User: A histidine on a strand of this SnoaL-like domain-containing protein sits among several side chains of a 75-residue minibinder.

The target sequence is: MTRSPADLMRVNLLEVFNEPDPVRRAAVIAENYAEDVVWHEPDRVNHGRTEFVRRAAELLAETPDWAFRPAGPASGLDDIGHLGFEFGPVGRPPVVTGMDIARTDNGVIVELYTIVTEAPQP

The starting binder is: SRERYEEVLSRAAEYLAEGGNPPLARFFRKVPDPSEETLKVFYRYLKMLLVNFDLSPEERKGIEKAIEVLREAIQ

Predicted starting complex, target first:
């Protein structure tokens, strides 16, 4: 069955960005993201699965005891998905809050936009 | 002459900020090299927010105005 936009948003947050095993993470990315996926962060753009895998690993390595959790339900309409998130040390108030927006096509993420709503100053 | 896509997103962002959504407004203002396709994605996203989310009257009004700005630029 083709994954819905809402299901893909949950996969992205919980099975990629909360997946500490780099082999498992790469497999999920290969299954659920377009080969030429584009991931827009607030200050950078990552092109293709290879850059996506590398950048995700970098973020997780910088925050080894942090976890993502959903902020509200995953939502979708047509080809667009949305999921709010909180990110920070497990068992403590979040350090970062934001949301992910995706454009999907035939059961895979084609474009991902990560929006930060609250974070410490750089 | 035609309105540039960056100016379109900036105009939409003003309405989003007025409607109590500063983070989304900041995001719209920071999108690099936006294309018509970029505007179409955000148009659909804002429409999704109206359909799927329980918005305050202020939020709804800001999003509706931002949608109109995007719609005009796409057509």
């Amino acid at each position: 069955m083709t994954r819905s936009p809402a299901d893909l948003m949950r996969v992205n947050l919980l099975e990629v960005f909360n997946e500490p095993d780099p082999v498992r993470r790469a497999a999920v990315i290969a299954e659920n993201y377009a080969e030429d996926v584009v991931w827009h962060e607030p200050d950078r753009v990552n092109h293709g699965r290879t850059e996506f895998v590398r950048r995700a690993a970098e973020l997780l390595a910088e925050t080894p005891d942090w976890a993502f959790r959903p902020a509200g339900p995953a939502s979708g309409l047509d080809d667009i998905g949305h999921l709010g998130f909180e990110f920070g040390p497990v068992g403590r108030p979040p350090v970062v809050t934001g949301m992910d927006i995706a454009r999907t096509d035939n059961g895979v993420i084609v474009e991902l936009y990560t929006i930060v709503t609250e974070a410490p100053q750089p | 002459s035609r309105e540039r896509y960056e100016e379109v997103l900036s105009r939409a962002a003003e309405y989003l900020a007025e409607g109590g959504n500063p983070p989304l407004a900041r995001f719209f203002r920071k999108v690099p090299d936006p294309s018509e396709e970029t505007l179409k994605v955000f148009y659909r996203y804002l429409k999704m927010l109206l359909v799927n989310f329980d918005l305050s009257p202020e939020e709804r009004k800001g999003i509706e105005k931002a949608i109109e700005v995007l719609r005009e630029a796409i057509q």

How do they meet?

Advisor: That histidine is the target's His82. The binder's third helix lays Tyr45 and Met48 against it, and Phe53 joins from the following loop. The second helix reaches the target's Tyr113, Ile115 and Thr117. Every structure and binding effect described here is a computed prediction, not a measurement.

User: The first round is Arg44Gln. The binder's Arg44, in helix 3, forms a salt bridge with the target's Asp79 and rests on Ile80, near the like-charged Arg103. What happens?

Advisor: Predicted binding is much weaker. Glutamine still meets Ile80, but the salt bridge disappears and the binder shifts. Pairing with Asp79 probably outweighs any repulsion from Arg103.

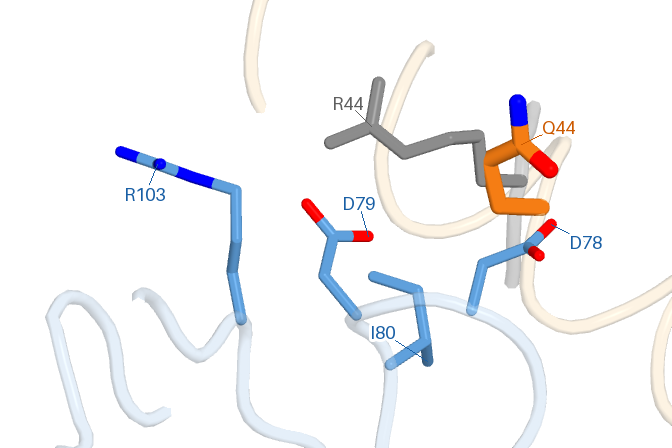
Arg44Gln near the target's Asp79, Ile80 and Arg103, with the old side chain gray, the new one orange and target residues blue. The close-ups each come from a single predicted structure, whose polar contacts are dashed; the description keeps to bonds found in a majority of the models.

User: What about Pro23Leu? This helix 2 proline lies against the target's Thr117.

Advisor: It scores below the starting design. Leucine finds no lasting contact, and the binder's Asn52 loses its hydrogen bond to the target's Ser75. The larger side chain may fit poorly here.

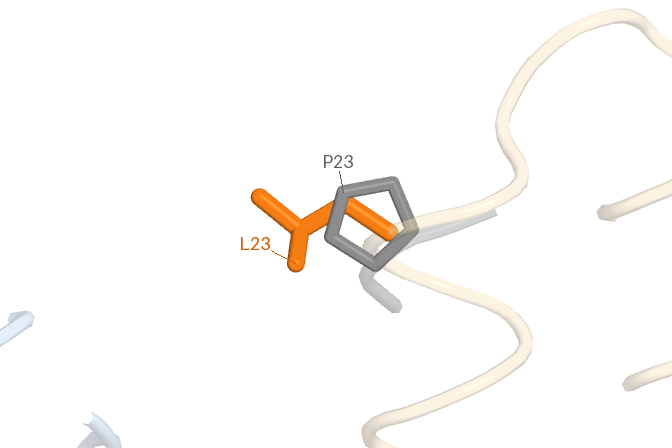
Pro23Leu, with the old binder overlaid on the new pose and no target residue near enough to draw.

User: And Pro23Ser with Val41His? The binder's Val41, in helix 3, only grazes the target's Ile80, Arg103, Glu111 and Tyr113.

Advisor: The pair is computed to be very unfavorable. No reliable binding arrangement emerges, so neither edit can be singled out.

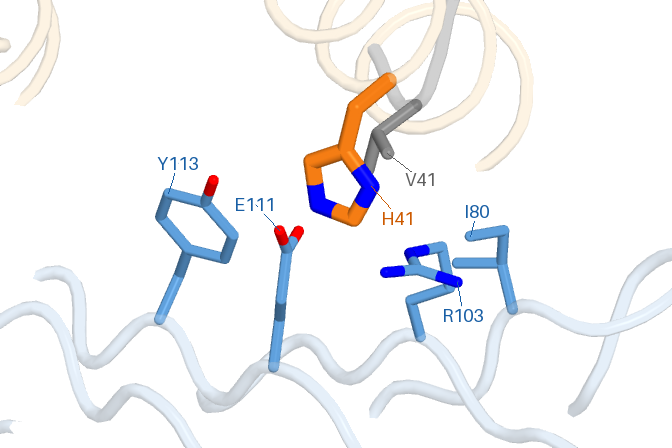
Val41His beside the target's Ile80, Arg103, Glu111 and Tyr113.

User: Next is Pro32Ile, in a binder loop where proline just brushes the target's Val45.

Advisor: The modelled interaction gets stronger, and this becomes the running best. Isoleucine lies against the target's Asp43, Arg44 and Val45. Its branched side chain likely covers surface that the compact proline leaves open.

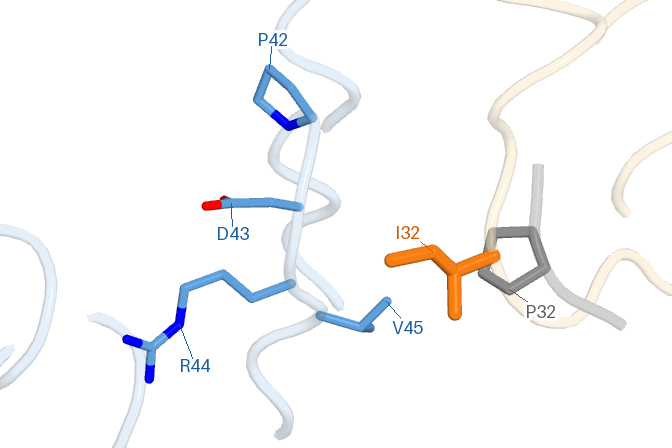
Pro32Ile beside the target's Pro42, Asp43, Arg44 and Val45.

User: Suppose Ile32Pro undoes that, together with Thr38Pro, at a helix 3 residue that hardly meets the target's Tyr113.

Advisor: That scores far below the running best. Pro32 retains only the target's Val45, and Pro38 stays marginal. The lost packing probably costs something, and proline may also disturb the helix, since it cannot donate a backbone hydrogen bond.

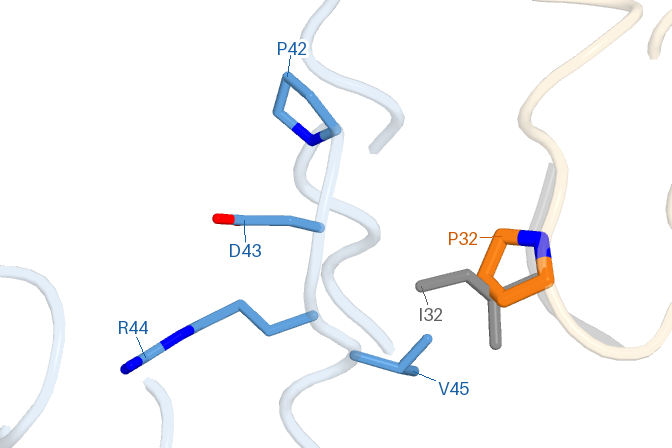
Ile32Pro near the target's Asp43, Arg44 and Val45.

User: How about Thr38Arg with Asn52Ala? The binder's Asn52, late in helix 3, hydrogen-bonds to the target's Ser75 and the backbone of Gly76.

Advisor: Predicted binding is far weaker. Arg38 reaches the target's His40, but Ala52 holds no steady contact, and the binder's Phe53 leaves Ser75. The missing hydrogen bonds are a plausible cause, though the arginine may contribute.

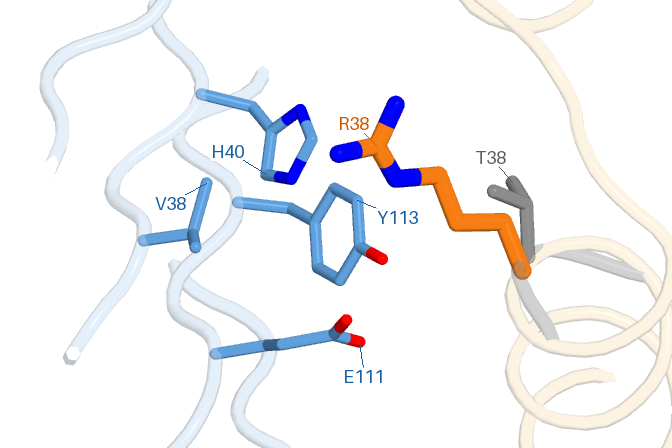
Thr38Arg near the target's His40, Glu111 and Tyr113.

User: What does Pro23Arg do to the spot on the target's Thr117?

Advisor: The modelled interaction gets much weaker. Arginine keeps Thr117 and adds a salt bridge to the target's Glu118, but the binder's Tyr45 loses its hydrogen bond to His82, and Met48 leaves Ile80. Accommodating a long side chain here may pull the central helix out of place.

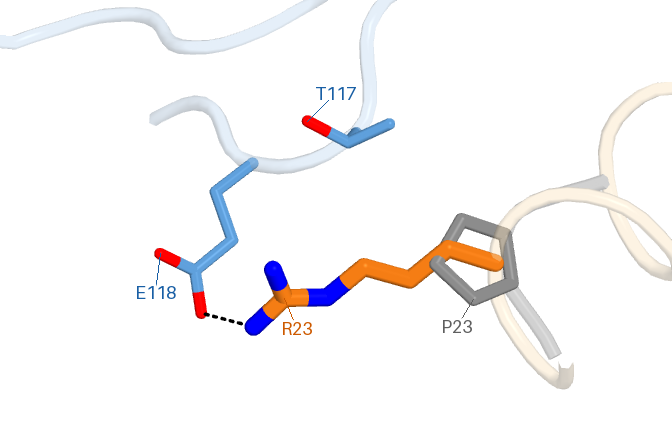
Pro23Arg beside the target's Thr117 and Glu118.

User: Then Tyr45Ser. The binder's tyrosine sits on the target's Ile80, His82 and Ile101, and hydrogen-bonds to His82.

Advisor: It scores far below the running best. Serine touches only Ile101, and the binder's Met48 and Asn52 lose contacts too. A hydroxyl on so short a side chain apparently cannot replace a ring that spans the patch.

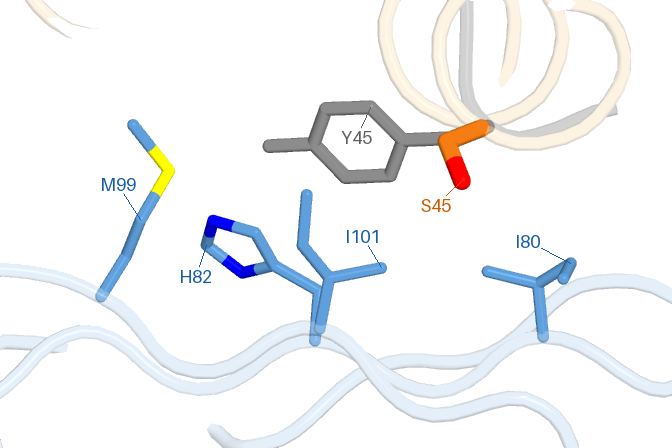
Tyr45Ser near the target's Ile80, His82 and Ile101.

User: What of Met48Val with Phe53Gln? The methionine nestles among the target's Gly76, Leu77, Ile80 and His82, while the phenylalanine rests on Ser75 and His82.

Advisor: Together they are computed to be strongly unfavorable, and the binder's placement becomes uncertain. Shortening one side chain and making the other polar may strip too much cover from His82, but that is conjecture.

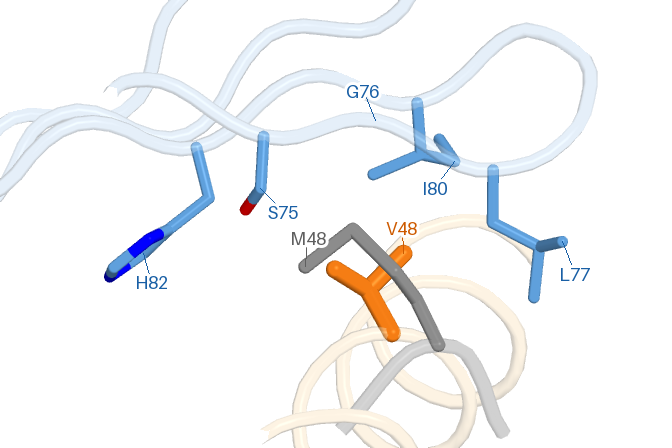
Met48Val among the target's Gly76, Leu77, Ile80 and His82.

User: And Met48Phe alone, in that same hollow?

Advisor: Predicted binding is much weaker. The ring keeps the target's Leu77 and His82 but misses Gly76 and Ile80. The binder's Tyr45 also comes off Ile80, and Val51 off Leu77. Despite new contacts elsewhere, a broad, rigid ring seems to be the wrong shape.

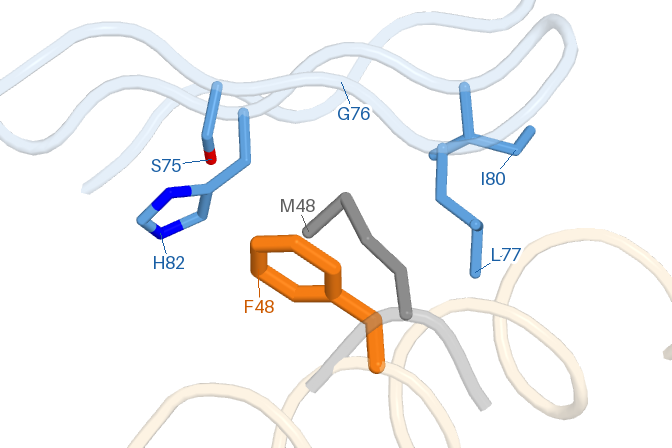
Met48Phe among the target's Gly76, Leu77, Ile80 and His82.

User: What about Phe42His? This helix 3 phenylalanine leans on the target's Tyr113.

Advisor: The modelled interaction gets far weaker. Histidine makes no consistent contact, and the binder's Met48, Asn52 and Phe53 each lose some hold on the target. A smaller, more polar ring probably seats the helix less well.

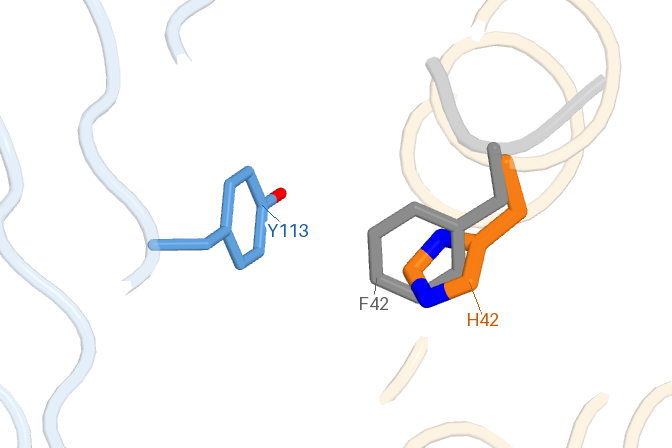
Phe42His beside the target's Tyr113.

User: The next round pairs Tyr45Phe with Phe53Trp, changing both binder rings on the target's His82.

Advisor: It scores below the running best. Phe45 keeps the tyrosine's packing but cannot hydrogen-bond to His82. Trp53 stays on His82 and trades the target's Ser75 for Met99, while the binder's Asn52 loses its bond to Ser75. Either lost hydrogen bond could contribute.

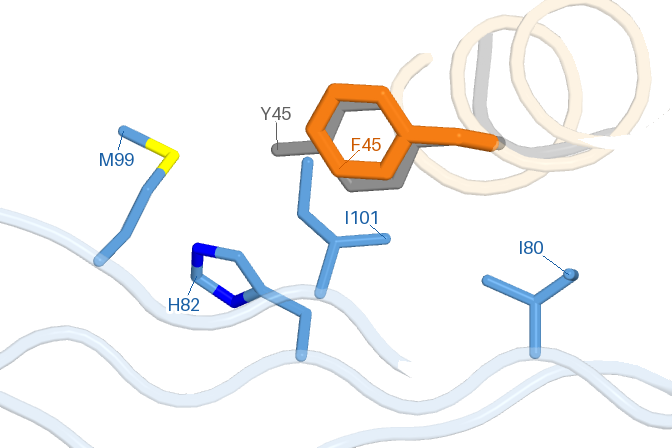
Tyr45Phe near the target's Ile80, His82, Met99 and Ile101.

User: And Arg26Thr with Val41Asp? In the running best, the binder's Arg26, in helix 2, hydrogen-bonds to the backbone of the target's Thr117, and Val41 rests against Arg103.

Advisor: The combination is computed to be highly unfavorable, with no dependable pose. Threonine may be too short for that bond, and aspartate might be repelled by the target's Glu111, but neither idea is tested separately.

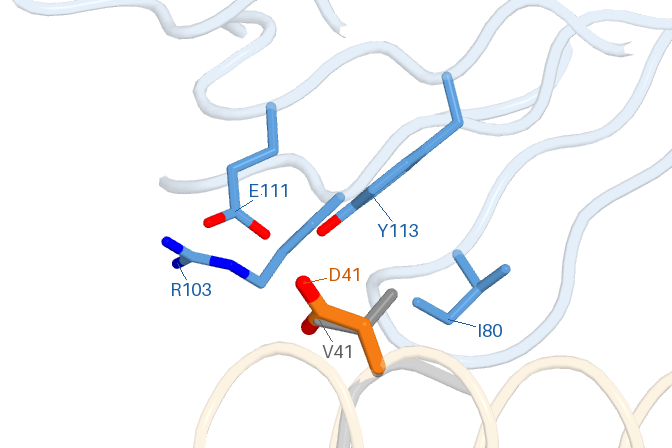
Val41Asp overlaid on the earlier design's pose, near the target's Arg103, Glu111 and Tyr113.

User: How do Asn52Met and Phe53Tyr fare, changing the binder's neighbors at the target's Ser75, Gly76 and His82?

Advisor: Predicted binding is far weaker. Met52 only skims Ser75 and Gly76. Tyr53 hydrogen-bonds to Ser75 but no longer lies on His82. The new bond apparently cannot make up for the asparagine's bonds and the ring's packing.

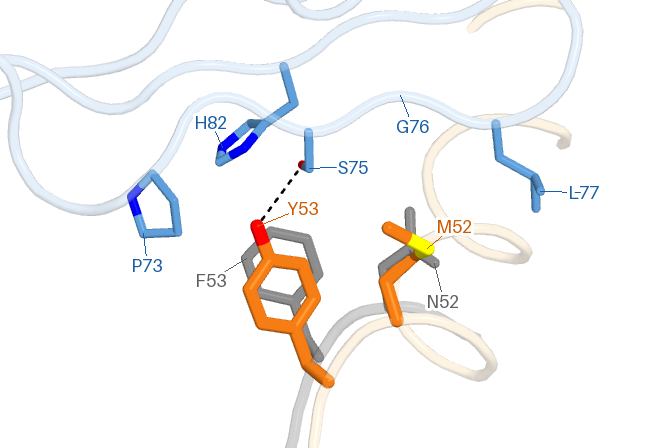
Asn52Met and Phe53Tyr near the target's Ser75, Gly76 and His82.

User: Now Phe27Ile with Arg44His. The binder's Phe27, in helix 2, covers the target's Tyr113 and Ile115, and its Arg44 pairs with Asp79.

Advisor: This scores far below the running best. Ile27 leaves Tyr113 to lie on the target's Met99, Ile115 and Thr117. His44 keeps Ile80 without the salt bridge, and the binder's hold on His82 loosens. Losing the charge probably hurts, as with glutamine, though isoleucine's share is unknown.

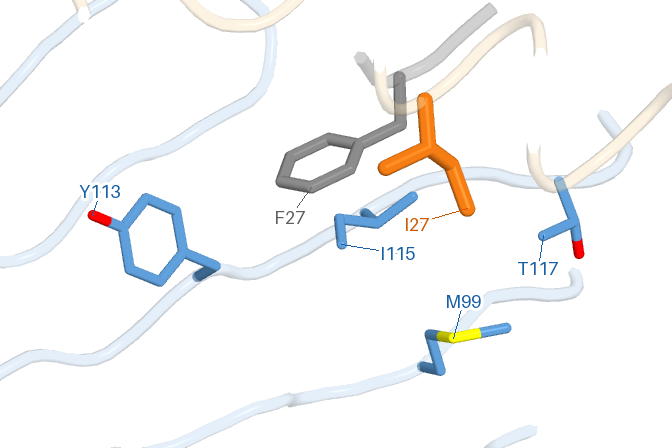
Phe27Ile near the target's Met99, Tyr113, Ile115 and Thr117.

User: What about Val31Met with Met48Leu? The binder's Val31 is a loop residue with no regular target contact, and Met48 occupies the hollow by the target's Leu77 and Ile80.

Advisor: The modelled interaction gets stronger, and both edits join Ile32 in the running best. Leu48 keeps all the methionine's partners, Met31 still makes no stable contact, and the binder's Phe27 gains the target's Pro42. Leucine may fill the hollow with less flexibility to lose, but the contacts don't reveal which edit helps.

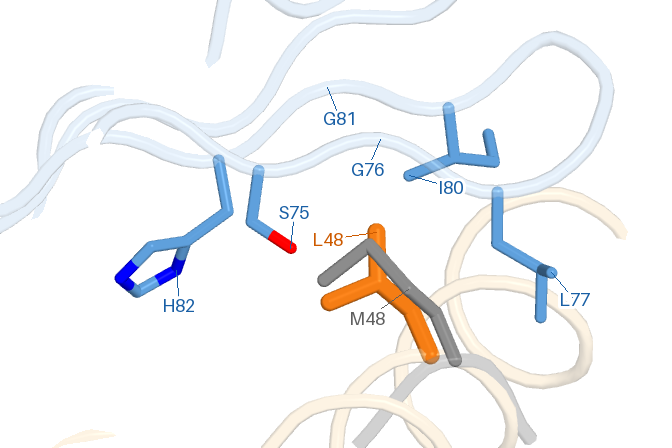
Met48Leu among the target's Gly76, Leu77, Ile80 and His82.

User: And Thr38Pro with Asn52Phe, replacing the light touch on the target's Tyr113 and the bonds to Ser75 and Gly76?

Advisor: They are computed to be very unfavorable. Pro38 has no lasting contact, and Phe52 lies on the target's Ile101 instead of its usual partners. Lost hydrogen bonds, a strained helix or both could be responsible.

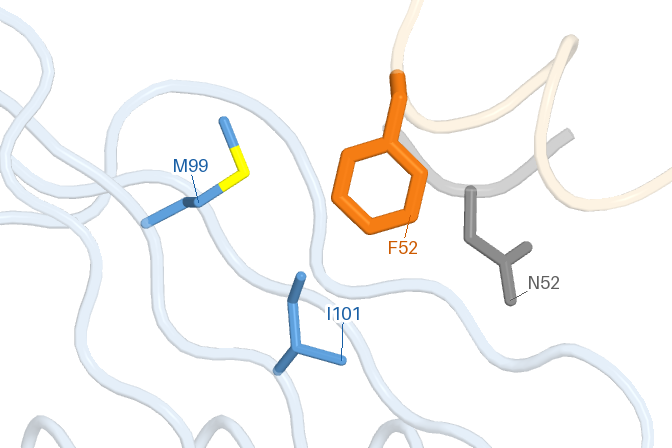
Asn52Phe near the target's Met99 and Ile101, with the old binder overlaid on the new pose.

User: What does Pro23Ala do at the target's Thr117?

Advisor: It scores about level with the running best, which keeps proline. Alanine still meets Thr117, although the binder's Arg26 loses its hydrogen bond there. Set against leucine and arginine, this suggests that small size is what suits the position.

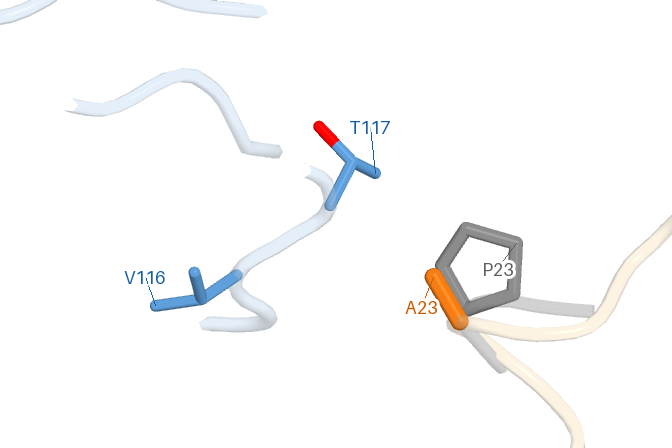
Pro23Ala beside the target's Val116 and Thr117.

User: And Arg44Lys, at the binder's salt bridge to the target's Asp79?

Advisor: Predicted binding is essentially unchanged, so arginine stays. Lysine preserves both the salt bridge and the packing on Ile80. A long, positive side chain seems to be enough.

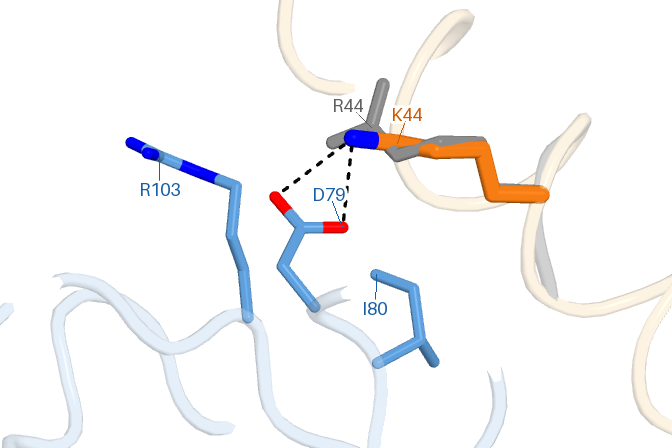
Arg44Lys near the target's Asp79, Ile80 and Arg103.

User: Which design is best overall?

Advisor: The one carrying Val31Met, Pro32Ile and Met48Leu. It scores far above the start, and its interface is predicted with confidence.

Its sequence is: SRERYEEVLSRAAEYLAEGGNPPLARFFRKMIDPSEETLKVFYRYLKLLLVNFDLSPEERKGIEKAIEVLREAIQ

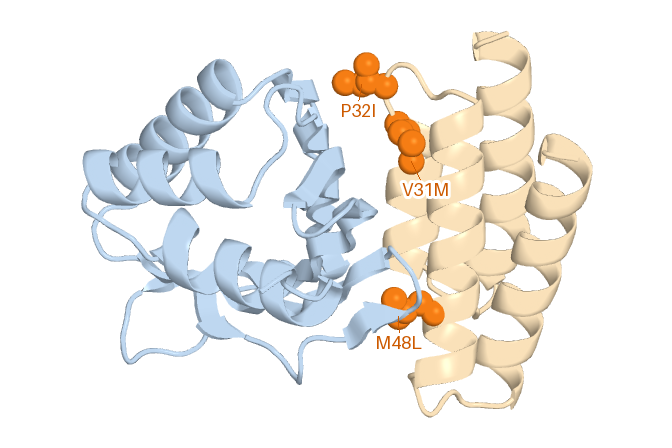
The whole final complex, with the target pale blue, the binder pale orange and side chains that differ from the start as orange spheres.

User: So what does this target want from a binder?

Advisor: The predictions favor a helix fitted closely around the target's Ile80 and His82. On the binder, that means tyrosine at 45, a medium aliphatic side chain such as leucine at 48, arginine or lysine at 44 for the target's Asp79, and phenylalanine at 42 against its Tyr113. At the edges, they favor isoleucine at 32 on the target's Asp43 to Val45, and proline or alanine at 23. The binder's Asn52, Phe53, Phe27, Arg26 and Val41 also look worth keeping, though they change only in paired edits.

The predictions argue against bulk at binder position 23, histidine at 42, losing the charge at 44, a small residue at 45, phenylalanine at 48 and, less certainly, proline at 38. They also disfavor gaining a contact at the edge at the expense of the fit around the target's His82.